# A minibinder for a Mucilaginibacter DUF2845 domain-containing protein

Target sequence: MKKYFFSTLMLLLVMASVASAQTKIDKYCQVLVGNNNYTLYLKKSSAKISFGDRKELFAPKDTTIFQQLKKVNSLTTETDVLNYMSQLGWSVVNIHAITNKWEVIYFKKEFDRSEFAQ

Starting binder: SDEEDRRLLSQITDPSVRRAAARIIEGVHADDPGEVSRLLFGMSDDDQAFVVNVLFQDDDLREFVAGVLINH

Modelled complex:
């Protein structure tokens, strides 16, 4: 009886861990950032966040997340973009240079699958 | 609008750069991202950066031009 108790408990813990992992989803976004002298010269920020063209692929049930993320568009430096996105729980995945004046920063965040519409 | 377009273009003093920016604005109004891309990536990196930052003052031009840069 004791042998089967510990094996059964360990199996249940493994099964619970696998089930929990299946309920998570990564979501991605992109931020275009200017690496140039003109962002401080001009009144508008060069940073621009994108969630992709297909709205159904990024459809959070709580739409206030868009307002929070879009505040990045007011930032003028790469470091401010990085720190702001980190404050919201987003991690850098990759940085892609377009030219020596522009880059796209890929961010991801792990969500519960139930936070997004299908 | 014509007035907003003229205001943006007045910030570009080099005539050849200003003409390229005007053609970019026309490409945006024509919903032609291929032409906008061709014009943006056909200019020097410094001219591109300046033009993009001027156009970013207008929210609609910003949305379109940023999309062209990201998808390049």
């Amino acid at each position: 009886m004791k042998k089967y108790f510990f094996s059964t408990l360990m199996l249940l813990l493994v099964m619970a861990s696998v089930a929990s992992a299946q309920t998570k989803i990564d979501k991605y976004c992109q931020v275009l950032v200017g690496n140039n002298n003109y962002t401080l010269y001009l009144k508008k920020s060069s940073a621009k966040i994108s969630f992709g063209d297909r709205k159904e692929l990024f459809a959070p049930k709580d739409t206030t997340i868009f307002q929070q993320l879009k505040k990045v568009n007011s930032l003028t430096t790469e470091t401010d973009v990085l720190n702001y996105m980190s404050q919201l729980g987003w991690s850098v995945v990759n940085i892609h240079a377009i030219t020596n004046k522009w880059e796209v920063i890929y961010f991801k965040k792990e969500f519960d699958r139930s936070e997004f519409a299908q | 609008s014509d007035e907003e377009d003229r205001r943006l273009l007045s910030q570009i003093t080099d005539p050849s750069v200003r003409r390229a920016a005007a053609r970019i604005i026309e490409g945006v109004h024509a919903d032609d991202p291929g032409e906008v891309s061709r014009l943006l990536f056909g200019m020097s990196d410094d001219d591109q950066a300046f033009v993009v930052n001027v156009l970013f003052q207008d929210d609609d031009l910003r949305e379109f031009v940023a999309g062209v840069l990201i998808n390049h």

All structures and effects on binding described here were computed, and none was measured.

## Helix 4 and the target's loops

The first variant combined Phe50 to Asp with Asn53 to Glu and was expected to bind more weakly than the starting design, the initial reference. Both original side chains lay against target Tyr38, and Asn53 also touched target Leu42 and hydrogen-bonded to target Asn36. The variant could not be placed reliably, leaving its contacts unknown.

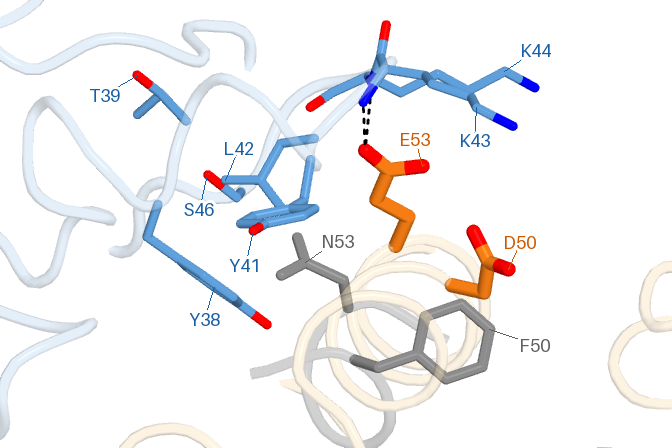
Phe50 to Asp and Asn53 to Glu near target Tyr38 and Leu42, with old side chains gray, new ones orange and target residues blue. Each close-up shows one of several predicted models, with close polar atoms joined by dashes; the description keeps to bonds found in a majority of the models.

Asn53 to Glu alone was also expected to hurt. Again no dependable complex emerged, suggesting that this version of the binder could not readily exchange the neutral amide facing target Asn36 for a longer, charged group.

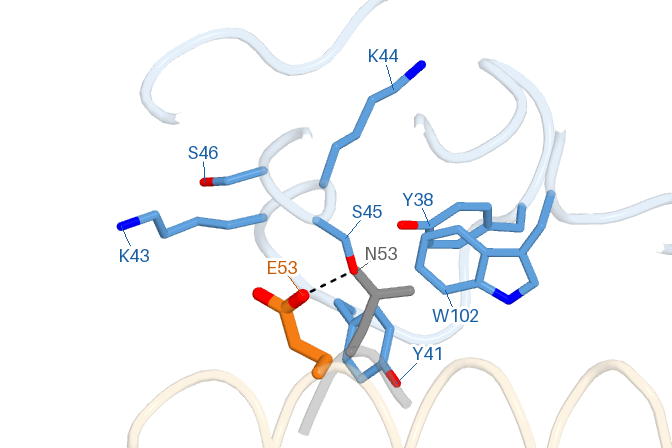
Asn53 to Glu beside target Tyr38, Ser45 and Trp102.

Pairing Asn53 to Glu with Val54 to Ile was expected to reduce affinity too. Val54 had only grazed target Leu42, and with the binding mode still uncertain, there was no sign that the larger isoleucine compensated.

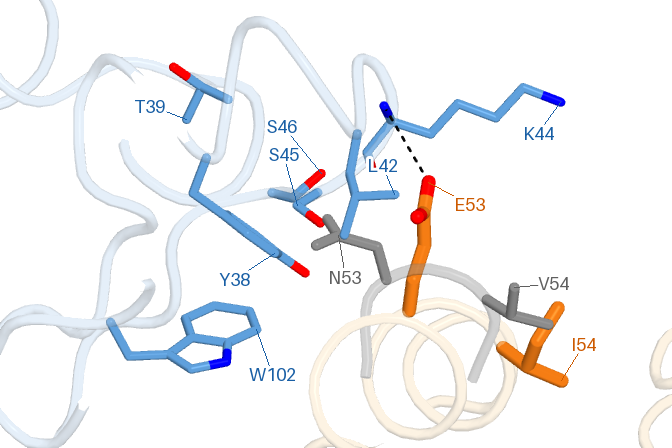
Asn53 to Glu and Val54 to Ile near target Tyr38 and Leu42.

Gln48 to Thr was expected to hurt badly. The glutamine had hydrogen-bonded to target Trp102, and the variant had no trustworthy placement. Threonine lacks the amide and its branching suits helices poorly, either of which might have mattered. The starting design remained the reference.

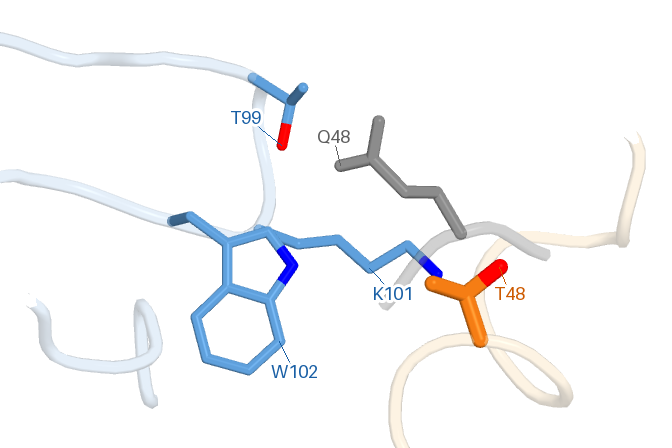
Gln48 to Thr near target Thr99, Lys101 and Trp102.

## Across helices 4 and 5

Together, Gln11 to Met, Asn53 to Glu and Arg62 to Asp were expected to enhance affinity, and this variant became the reference. Gln11 had brushed target Leu42, whereas Met11 rested on target Tyr41. Glu53 kept the hydrogen bond to target Asn36 and added one to target Ser45. Asp62 gave up the arginine's bonds to the target backbone and took over binder Glu63's salt bridge with target Lys48. An acid plausibly suited that lysine better than another positive charge, though no change could be credited individually.

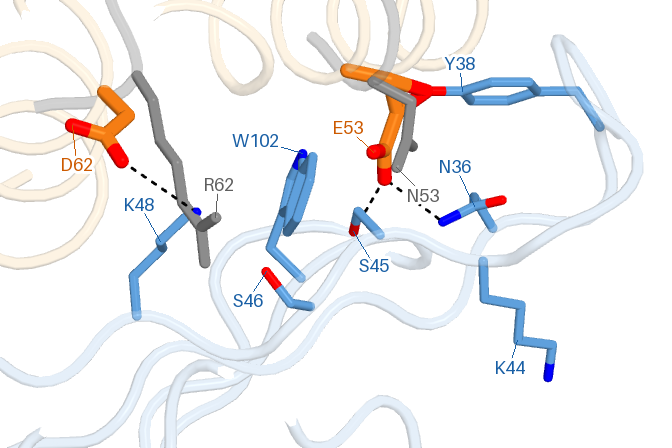
Asn53 to Glu and Arg62 to Asp with target Asn36, Ser45 and Lys48.

A variant carrying Ala49 to Glu, Phe56 to Lys and Leu69 to Gln was expected to reduce affinity sharply, and gave no reliable complex. Ala49 had touched target Lys101, while Phe56 and Leu69 both covered target Leu32 and Trp102. Putting polar groups on that hydrophobic patch was a likely cause, although the changes were not separated.

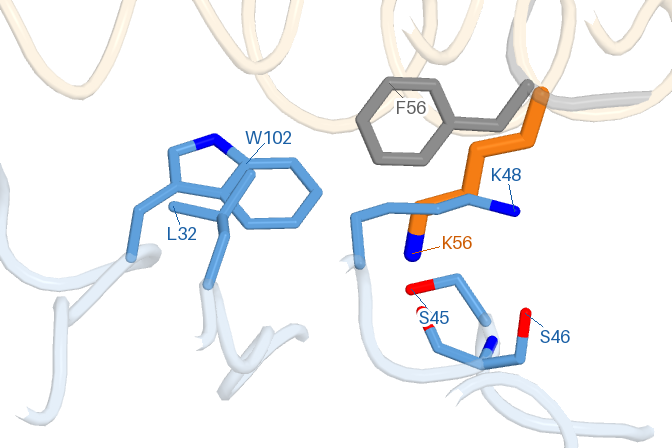
Phe56 to Lys near target Leu32, Lys48 and Trp102, with the variant laid onto the earlier design's pose.

Glu53 to Tyr was expected to do considerable harm. The glutamate had bonded to target Asn36 and Ser45, and a bulky ring may not have fitted between them, but the modelled complex was too uncertain to tell.

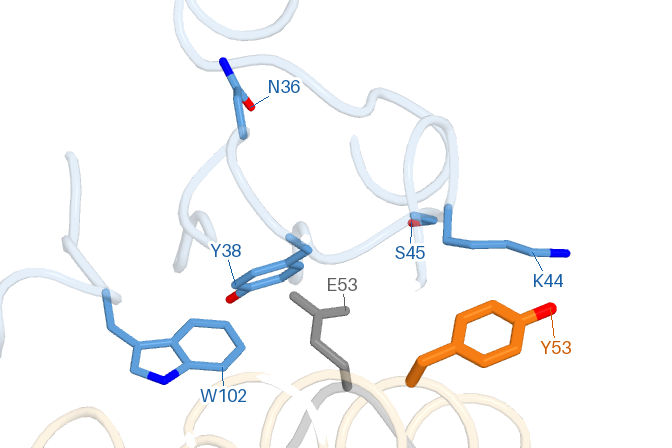
Glu53 to Tyr near target Asn36, Tyr38 and Ser45.

Shortening the same side chain, Glu53 to Asp, was expected to hurt. Aspartate retained the hydrogen bond to target Ser45 but lost the one to target Asn36, so keeping the charge was apparently not enough.

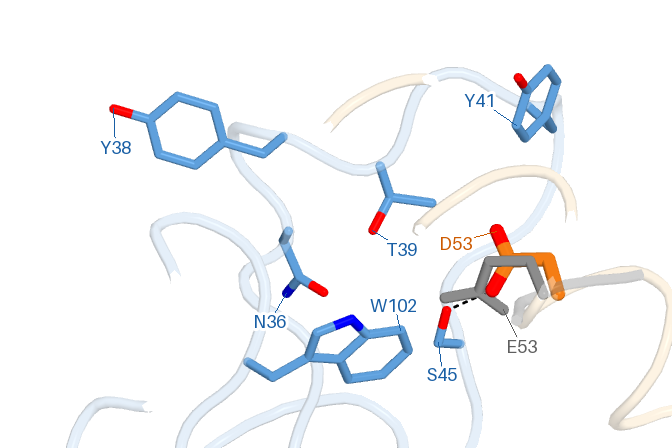
Glu53 to Asp with target Asn36 and Ser45.

The reversal, Glu53 to Asn, was expected to leave affinity essentially unchanged. Asparagine held target Asn36 and released Ser45, hinting that Asn36 was the more valuable partner here. It also implied that the earlier gain came from Met11, Asp62 or both. The reference kept Glu53.

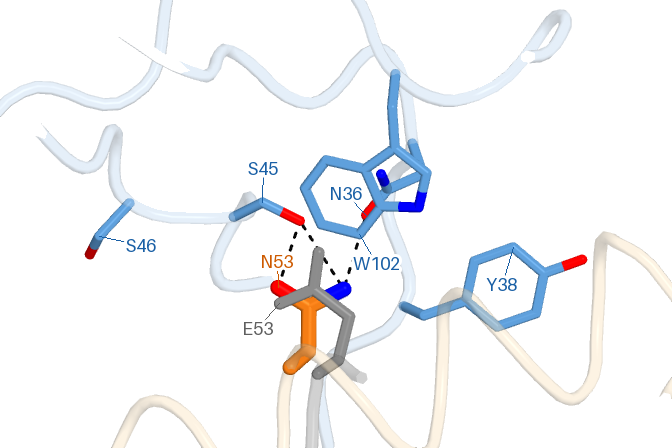
Glu53 to Asn with target Asn36 and Ser45.

## Helix 5 and the target's strands

A large loss of affinity was expected from Ile70 to Glu. Isoleucine had nestled against target Gln30, Leu32 and Val104, and the variant could not be positioned with confidence. This largely nonpolar surface probably offered too little to repay stripping water from a carboxylate.

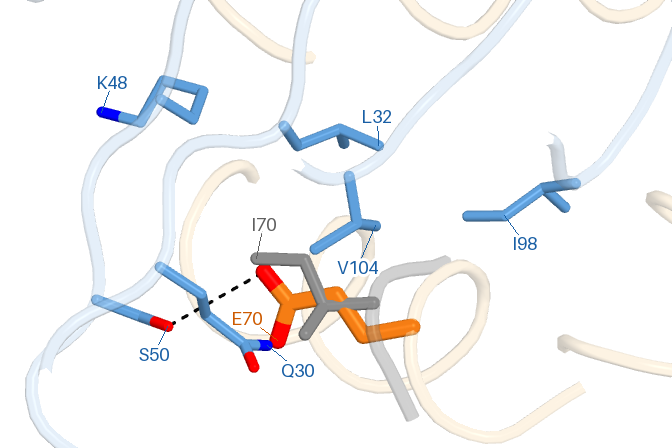
Ile70 to Glu near target Gln30, Leu32 and Val104.

Next door, Leu69 to Met was expected to help, and it was carried forward. Methionine met the same target residues, Leu32 and Trp102, while binder Glu53 shifted from target Ser45 toward Asn36. The contacts did not clearly explain the gain, though a flexible, unbranched chain may have fitted the tryptophan more closely.

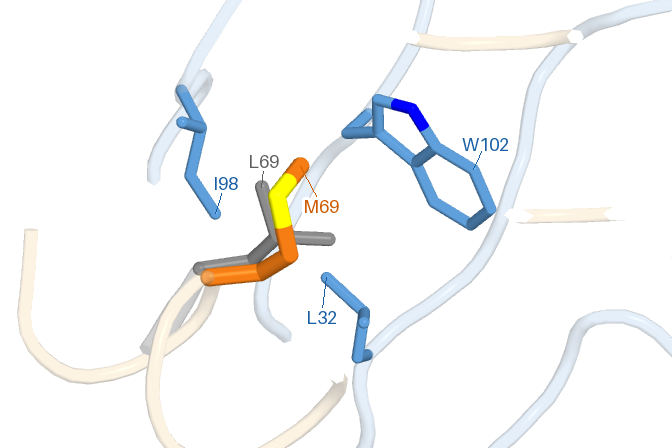
Leu69 to Met against target Leu32, Ile98 and Trp102.

## The flanks of the hydrophobic patch

Glu4 to Thr, Phe50 to Asp and Val54 to Ile were jointly expected to hurt substantially. Position 4 made no lasting target contact in either form, and Ile54 lost the valine's faint touch on target Leu42. Asp50 traded the ring's contact with target Tyr38 for a salt bridge to target Lys43. Meanwhile binder Glu53 lost its hold on target Asn36, so the new ion pair may have come with a poorer fit nearby.

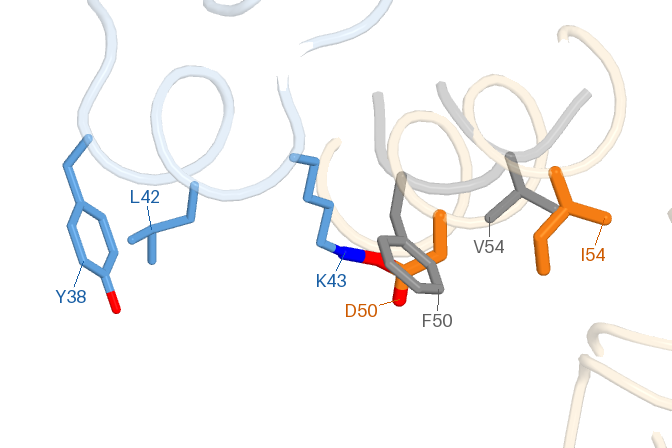
Phe50 to Asp and Val54 to Ile near target Tyr38, Leu42 and Lys43.

The combination of Phe41 to Tyr, Gln48 to Asn and Ile70 to Val was expected to weaken binding greatly. In the reference, Phe41 lay on target Ile98, Gln48 only skimmed target Thr99 and Trp102, and Ile70 covered target Gln30, Leu32 and Val104. An added hydroxyl or a smaller side chain could have spoiled the nonpolar contacts, but no credible complex was available to assign blame.

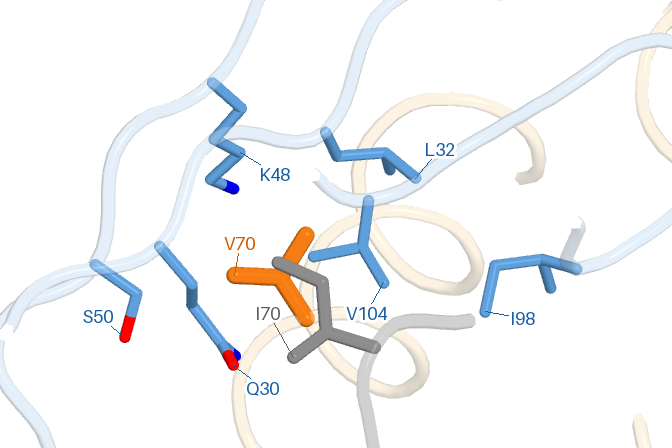
Ile70 to Val near target Gln30, Leu32 and Val104.

Glu53 to Ala, Asp62 to Tyr and Ile70 to Met together were expected to reduce affinity. Ala53 touched target Leu42 but could not bond to target Asn36. Tyr62 replaced the salt bridge to target Lys48 with a hydrogen bond to the backbone of target Ala47. Met70 left target Val104 and spread toward target Val31, Lys48 and Ser50. Its wider reach apparently did not offset the lost interactions, and the reference stood.

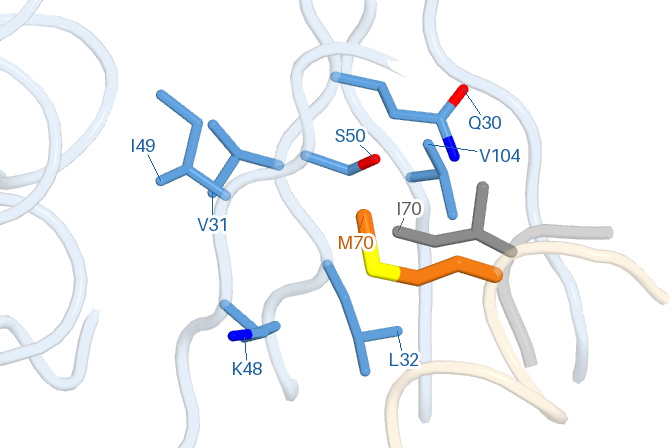
Ile70 to Met among target Gln30, Val31, Leu32, Lys48 and Ser50.

Gln48 to Asn with Asp59 to Ser was expected to help, giving a new reference. Asn48 restored the hydrogen bond to target Trp102, while Ser59 abandoned the salt bridge to target Lys44. Binder Asp45 also bonded to the backbone of target Asn100, and binder His72 reached target Ile98. The shorter amide may have seated this edge better, although the serine could have contributed too.

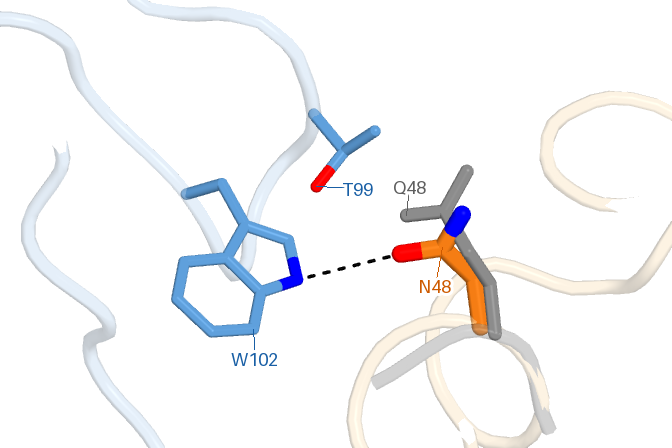
Gln48 to Asn beside target Thr99 and Trp102.

Phe50 to Asp on its own was expected to enhance affinity, and it was kept. In place of the ring's contact with target Tyr38, aspartate hydrogen-bonded to the backbone of target Leu40 and lay against Leu40 and Tyr41. Binder Ile12 gained contact with target Tyr41, and binder Glu53 bonded to the backbone of target Ser46. A small acceptor seemed to suit this loop when it engaged the backbone. The earlier Asp50 variants had different accompanying residues, which may explain their poorer showing.

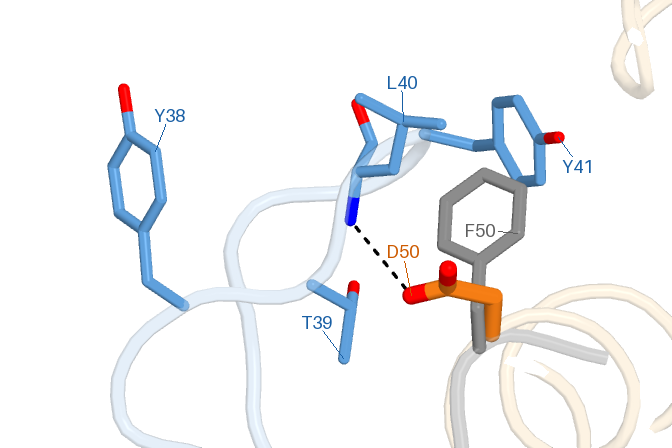
Phe50 to Asp with target Tyr38, Leu40 and Tyr41.

## What the target wants from a binder

That last variant was the best overall, with a confidently modelled interface and much stronger predicted binding than the start. It carried Met11, Asn48, Asp50, Glu53, Ser59, Asp62 and Met69.

Final binder: SDEEDRRLLSMITDPSVRRAAARIIEGVHADDPGEVSRLLFGMSDDDNADVVEVLFQDSDLDEFVAGVMINH

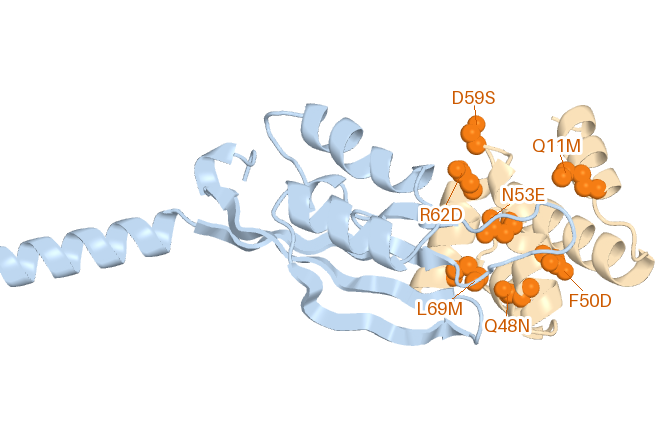
The final complex, with the target pale blue, the binder pale orange and side chains that differ from the start as orange spheres.

The predictions favored a hydrophobic center, with binder Phe56, Met69 and Ile70 covering target Leu32 and Trp102, and binder Phe41 on target Ile98. Around it they favored well-placed polar groups: an amide at binder position 48 for target Trp102, aspartate at 50 for the backbone of target Leu40, and glutamate or asparagine at 53, depending on context, for target Asn36 or the nearby Ser45 and Ser46. Binder Asp46 and Asp62 paired with target Lys101 and Lys48, though neither was tested alone.

The predictions argued against charge in the hydrophobic center, threonine at binder position 48, and tyrosine or aspartate at 53. They also favored judging each change in context, since Glu53 and Asp50 both appeared in poorer variants before ending up in the best one.